Mutating an antibody Fv against a pyridoxamine 5'-phosphate oxidase domain protein

The target is a pyridoxamine 5'-phosphate oxidase N-terminal domain-containing protein from Bacteroidota.

Target sequence: MDNKFLFDYIHQHRIAVLSTVNKENKPQSALIGIAISNKLEIIFDTVKYTRKYANLNLHAEVSLVIGWNDETTVQYEGKVRELGTSKEDDEYRQIYYEVYPDGRNRAANWPGLVHFVIEPTWIRYSNFNEPVKIDEVNF

Starting Fv, with heavy (HC) and light (LC) chains each numbered sequentially: VH: EVQLVESGGGLVQPGGSLRLSCSASGFTVGDDSNHWVRQVPGKGLVWISFTADDGDDPAYADSVRGRFIISRDNAKNTLYLEMNNLRGEDTAVYYCARFYGDYQDWGQGTLVTVSS VL: DIQLTQSPDSLAVSLGERATINCKSSQSLLYFGDEMSDLNWYQQRPGQPPRLLIHWAKNRASGVPDRFSGSGFGTDFTLTITSLQAEDVAIYYCQQVLSVTQTFGQGTKLEIK

Structure prediction before any mutation:
Amino acid sequence: MDNKFLFDYIHQHRIAVLSTVNKENKPQSALIGIAISNKLEIIFDTVKYTRKYANLNLHAEVSLVIGWNDETTVQYEGKVRELGTSKEDDEYRQIYYEVYPDGRNRAANWPGLVHFVIEPTWIRYSNFNEPVKIDEVNF
Amino acid sequence: EVQLVESGGGLVQPGGSLRLSCSASGFTVGDDSNHWVRQVPGKGLVWISFTADDGDDPAYADSVRGRFIISRDNAKNTLYLEMNNLRGEDTAVYYCARFYGDYQDWGQGTLVTVSS
Amino acid sequence: DIQLTQSPDSLAVSLGERATINCKSSQSLLYFGDEMSDLNWYQQRPGQPPRLLIHWAKNRASGVPDRFSGSGFGTDFTLTITSLQAEDVAIYYCQQVLSVTQTFGQGTKLEIK
């Protein structure tokens, strides 16, 4: 399994379940719309007034589930940071907008809209069709 | 101090054209979301158009799509609204506005009157 | 387009009393799993441009007194003003920005009784 396979799988799914940890160390999950870079970084948007935003400011480590059809799935772990105004961060936002063009409207008009990038630390692809295949990448 | 000042309003005949300007100070128009909103005197607010920091994908209300063009000149720190094929229902005070995070700044408005 | 309907069209309230303004959306204003409704409230005093009061249905904008509060979820929203003051005489508008084509409610005029 190579990085292009993971990229194609994740890119195709566009939606993930994001798990975060609150101030009481309890897990909370939410759907997010995602885009992925060639380095397998994940970009998503959210609003400062959500539970996930508060959790991410306390605990930058996250877990995602991506894909659940055809007996296949990806589990993805990583660390987040909030995008700022740098040119590099603008490039991450461009990757996101290619997948979600309406994201430009949100960024322009929604109070408190922010973007995050997730740097992967561990990814597992599982295919439970016979023969079963489970592949992992460590970063 | 942030300020937005609209200009270019006036009396125009139906079918005519007019270009509104919004001069900005205290911030850079190219860094923010900029909007035009109009209000018929004594009536409610109607959103018209916006452009974002990269300017490549402006949006318009259906009532003005194809007739109005939003643009900006970053060197002059000015937002524009080019209004073509004007109709009586376009008579209103036109506001420019800046949306910046949780903050908004609005100009004082310029009156456009379309009358035959 | 998403239509916003305010009620009442006008109301008169005594100084120090409570004013309540409602806004109903033709569609849900929830964004994608965030539990947040994309609904803003504005105040427009006579002869002035609009002023943002509330965003995301219930979050006061910077510098807005805490006598202003917003509530609601999905399609039904309320702006509440407690301890009404003379400077609160204005027209109040709700706005949605969920859609690219943003819309305002028709406005509610608040007067002193």

All structures here are computed, so every effect on binding is a prediction rather than a measurement.

1. Problem: What does LC G33T do in CDR-L1? Solution: It is predicted to destabilize the complex. The glycine only grazes target A30, and the mutant cannot be placed reliably. A branched side chain may fit this version of the loop poorly. The parent sequence stays.

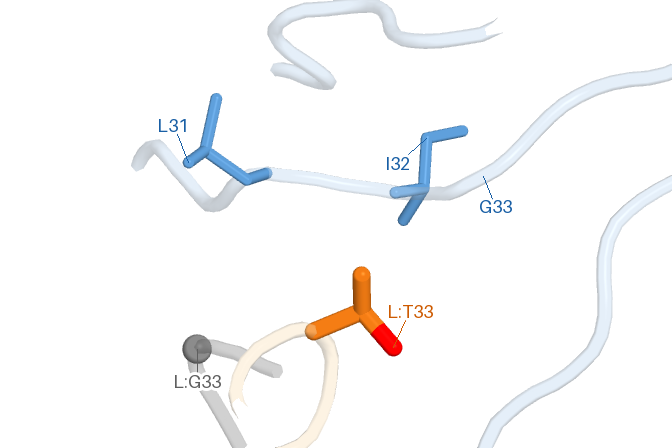
LC G33T beside target L31, I32 and G33, with the old residue gray, the new orange and the target blue. Each close-up shows one of several predicted models, with close polar atoms joined by dashes; the discussion ignores those that don't recur across predictions.

2. Problem: How does LC W56M fare in CDR-L2? Solution: Strong destabilization is predicted, and the mutant is dropped. Tryptophan lies against target V47, Y49 and W110 and hydrogen-bonds to the P111 backbone. The mutant's contacts are uncertain, but methionine has neither a broad ring nor a side-chain donor, which probably explains the loss.

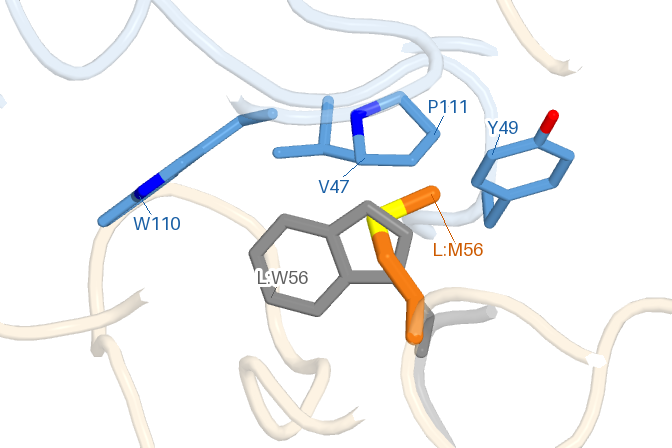
LC W56M overlaid on the parent's pose, with target V47, Y49, W110 and P111.

3. Problem: What follows from pairing LC Y31D in CDR-L1 with LC V97T in CDR-L3? Solution: The pair is predicted to destabilize the complex greatly and is discarded. Tyrosine hydrogen-bonds to target D45 and R106 and rests against R106 and W110, while valine touches target N109 and W110. More polar replacements may weaken this packing, but no dependable structure emerges and neither mutation can be blamed alone.

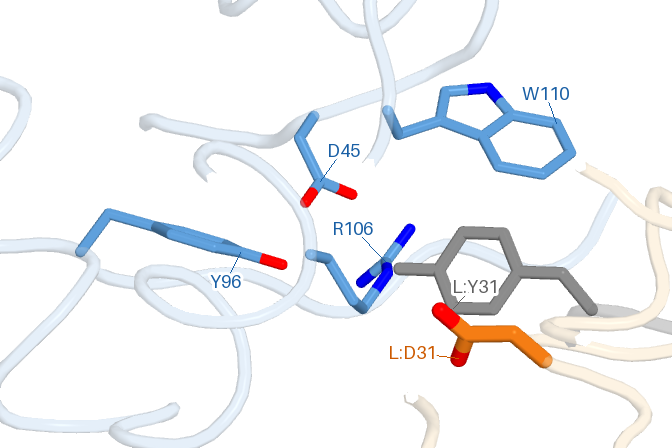
LC Y31D with target D45, Y96, R106 and W110.

4. Problem: What about LC V97I with LC V100E, both in CDR-L3? Solution: A less stable complex is predicted, so the parent sequence stands. LC V97 contacts target N109 and W110, and LC V100 meets target N105. Added bulk or charge could be responsible, but the mutant's placement is unresolved.

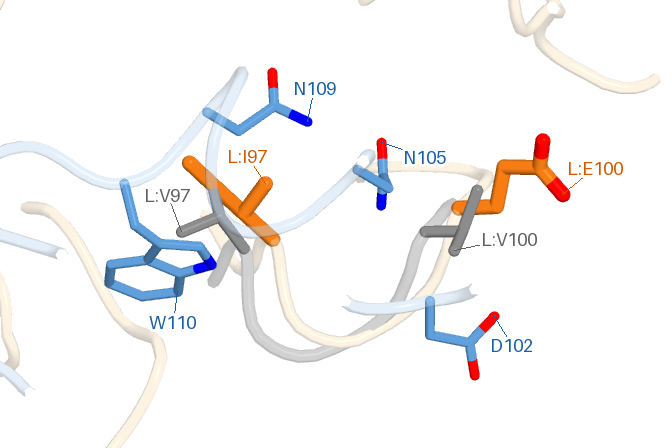
LC V97I and V100E with target D102, N105, N109 and W110.

5. Problem: What does LC V100P do alone? Solution: It is predicted to destabilize the complex sharply and is set aside. Proline replaces the valine lying against target N105 and restricts the backbone. It may distort CDR-L3, although no trustworthy model shows how.

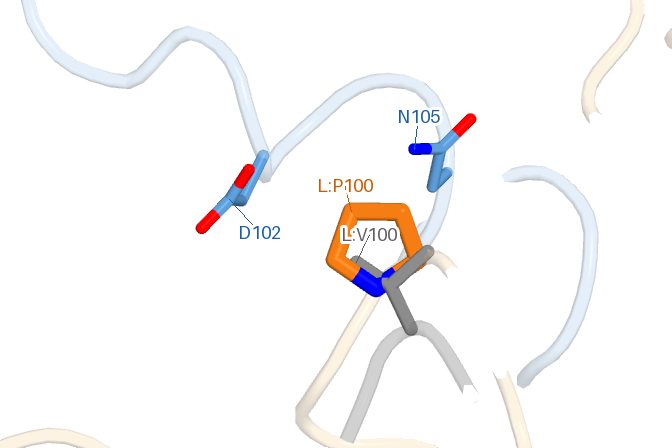
LC V100P near target D102 and N105.

6. Problem: How does CDR-L1 respond to LC G33K? Solution: The prediction is a large destabilization, leaving the parent sequence in place. Where glycine skims target A30, a long, charged side chain may be hard to accommodate. Its actual position remains uncertain.

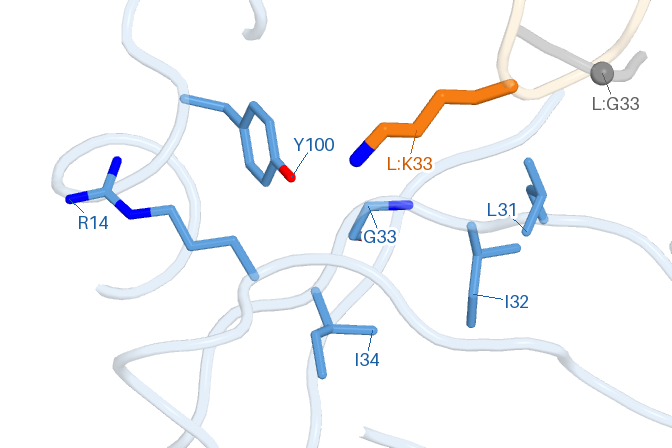
LC G33K overlaid on the parent's pose, with target R14, L31, I32, G33, I34 and Y100.

7. Problem: What happens when LC G33T joins LC D38V in CDR-L1? Solution: Together they are predicted to stabilize the complex, and both enter the parent sequence. Threonine settles against target L31 and I32. Valine gives up aspartate's hydrogen bond to target W110 but keeps the packing. The LC V97 and L98 backbones gain hydrogen bonds to target N105, while LC F32 loses its packing against target I32, as does LC N59 against target Y49. Comparison with mutant 1 shows that valine helps when threonine is present, perhaps because a nonpolar neighbor suits the target's tryptophan.

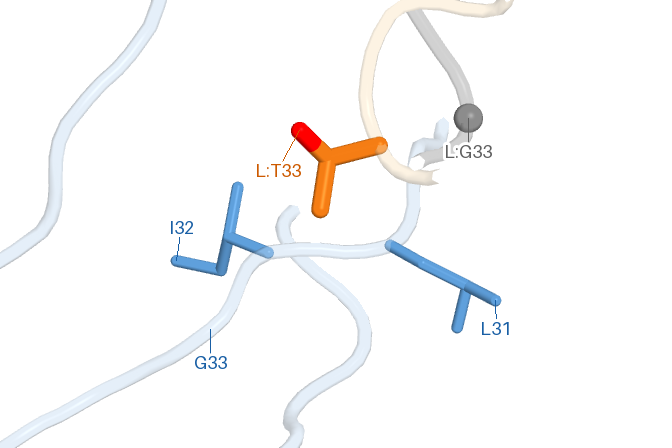
LC G33T with target L31, I32 and G33.

8. Problem: Does HC D57Y in CDR-H2 change anything? Solution: Predicted stability is about the same, and the mutation is not kept. Aspartate has no lasting target contact, whereas tyrosine leans on target R104. An added contact need not bring a benefit.

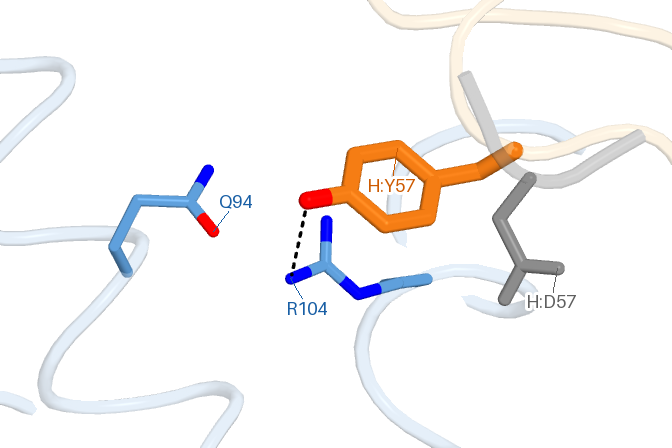
HC D57Y near target Q94 and R104.

9. Problem: What comes of removing a CDR-H2 charge with HC D54N? Solution: The effect is predicted to be neutral, so aspartate stays. Although it forms a salt bridge with target R104 in the starting model, here it only brushes Q94, Y97 and R104. Asparagine also brushes R104, suggesting that the charge contributes little.

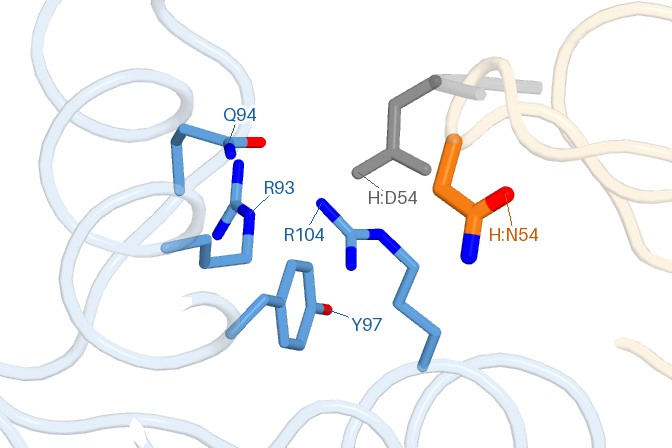
HC D54N with target R93, Q94, Y97 and R104.

10. Problem: How does LC V97I fare by itself? Solution: It is predicted to stabilize the complex and is carried forward. Isoleucine retains the packing and backbone hydrogen bond with target W110 but loses the bond to N105. Elsewhere, LC D34 gains a hydrogen bond to the target V47 backbone. The larger side chain may fit better beside W110. Mutant 4's result may therefore reflect LC V100E or the earlier parent sequence.

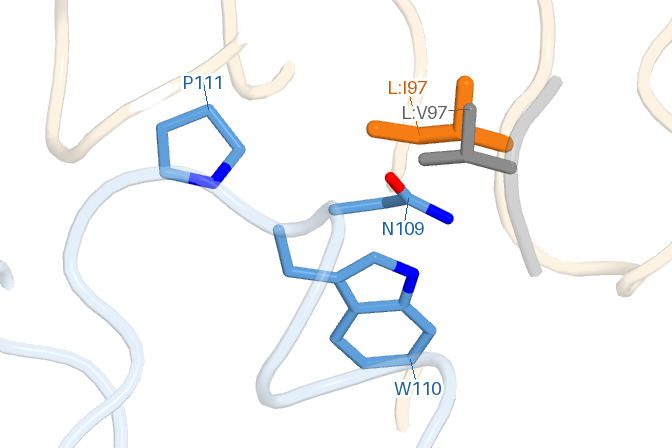
LC V97I with target N109, W110 and P111.

11. Problem: What is the effect of LC N59A in CDR-L2? Solution: Destabilization is predicted, and asparagine is retained. It makes only glancing contact with target Y49, and alanine makes none that persists. So small a difference does not readily explain the result.

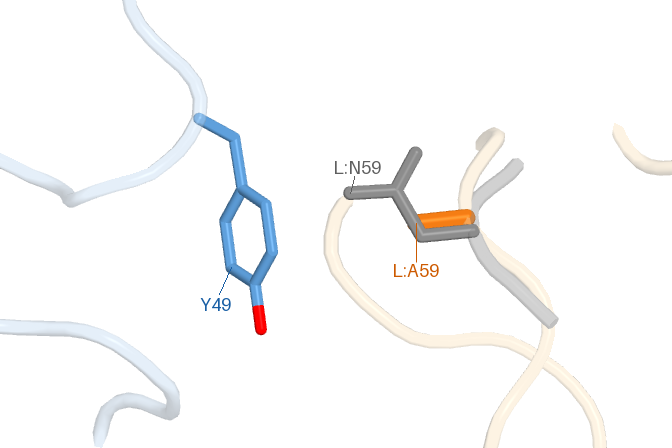
LC N59A beside target Y49.

12. Problem: What does LC L98F do in CDR-L3? Solution: This mutant is predicted to stabilize the complex and becomes the parent sequence. Like leucine, phenylalanine sits against target W110. Its backbone and that of LC I97 now hydrogen-bond to target N105, and LC D34 gains packing against target T46. Aromatic packing may seat the loop more favorably.

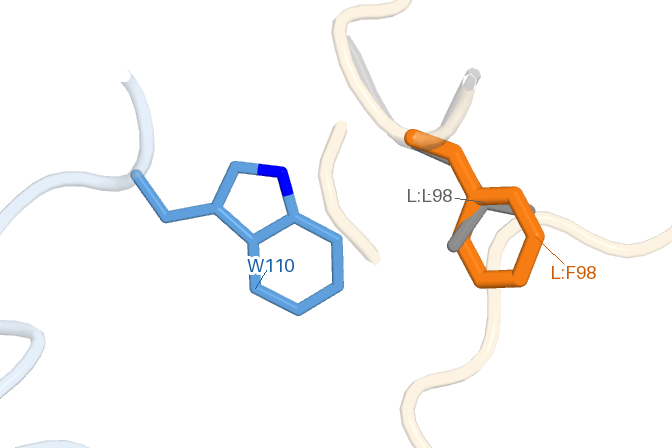
LC L98F beside target W110.

13. Problem: And the adjacent mutation, LC S99N? Solution: Essentially no change in stability is predicted, so serine remains. Both residues scarcely reach target N105, which probably makes this polar exchange unimportant.

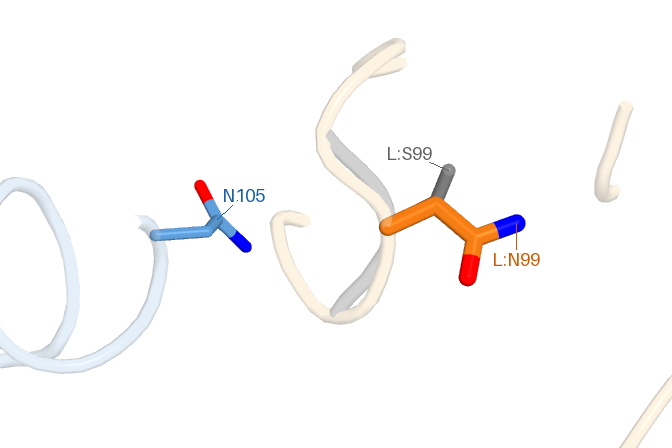
LC S99N near target N105.

14. Problem: How does HC F99L play out in CDR-H3? Solution: The complex is predicted to be about as stable, and phenylalanine stays. It lightly touches target N109, while leucine lightly touches A108 and N109. HC S33 loses its hydrogen bond to the target A108 backbone at no evident net cost.

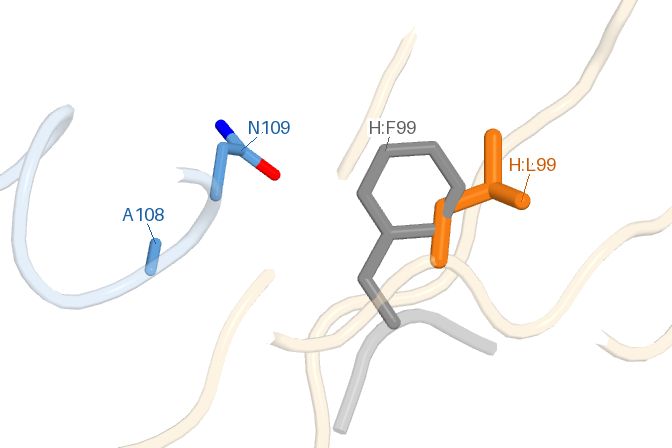
HC F99L with target A108 and N109.

15. Problem: What results from LC F32V in CDR-L1? Solution: Predicted stability holds roughly level, and the parent sequence is unchanged. The ring, well packed in the starting model, now merely grazes target I15 and L31. Valine has no steady contact, but there is apparently little to lose.

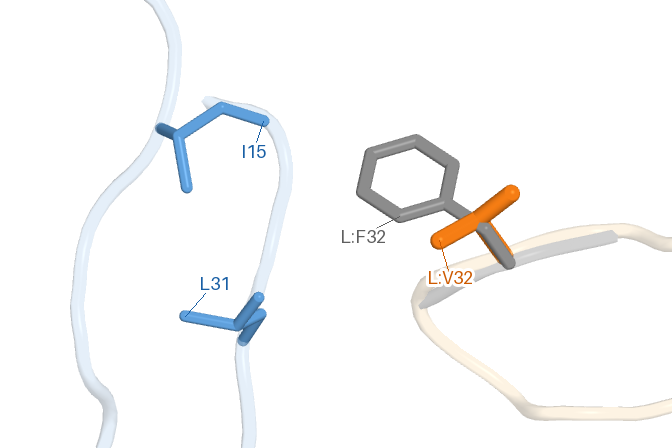
LC F32V near target I15 and L31.

The best design carries LC G33T, D38V, V97I and L98F and is predicted to form a far more stable complex than the starting Fv.

Final sequence: VH: EVQLVESGGGLVQPGGSLRLSCSASGFTVGDDSNHWVRQVPGKGLVWISFTADDGDDPAYADSVRGRFIISRDNAKNTLYLEMNNLRGEDTAVYYCARFYGDYQDWGQGTLVTVSS VL: DIQLTQSPDSLAVSLGERATINCKSSQSLLYFTDEMSVLNWYQQRPGQPPRLLIHWAKNRASGVPDRFSGSGFGTDFTLTITSLQAEDVAIYYCQQIFSVTQTFGQGTKLEIK

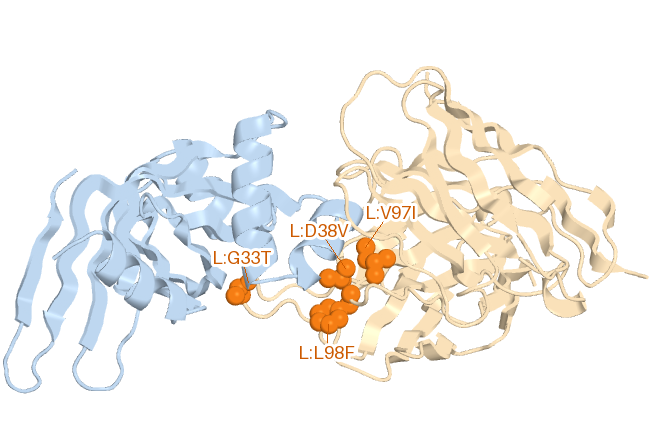
The final complex, with the target pale blue, the binder pale orange and the mutated side chains as orange spheres.

What does this target want from a binder? The predictions favor nonpolar and aromatic side chains around target W110, supplied by LC Y31, V38, W56, I97 and F98. LC Y31 and W56 combine ring packing with hydrogen bonds, while the CDR-L3 backbone bonds to target N105 and W110. LC T33, against target L31 and I32, is favored in company with LC V38.

Polar contacts complete the modelled interface, though their importance is not directly tested. LC D34 forms a salt bridge with target K52, HC S33 and H35 hydrogen-bond to target N109, and HC D102 bonds to target Y49 and the G112 backbone.

The predictions argue against LC W56M, G33K, V100P and N59A, against LC G33T alone, and against the LC pairs Y31D with V97T and V97I with V100E. They show little to gain from the exchanges tried at HC 54, 57 and 99 or LC 32 and 99.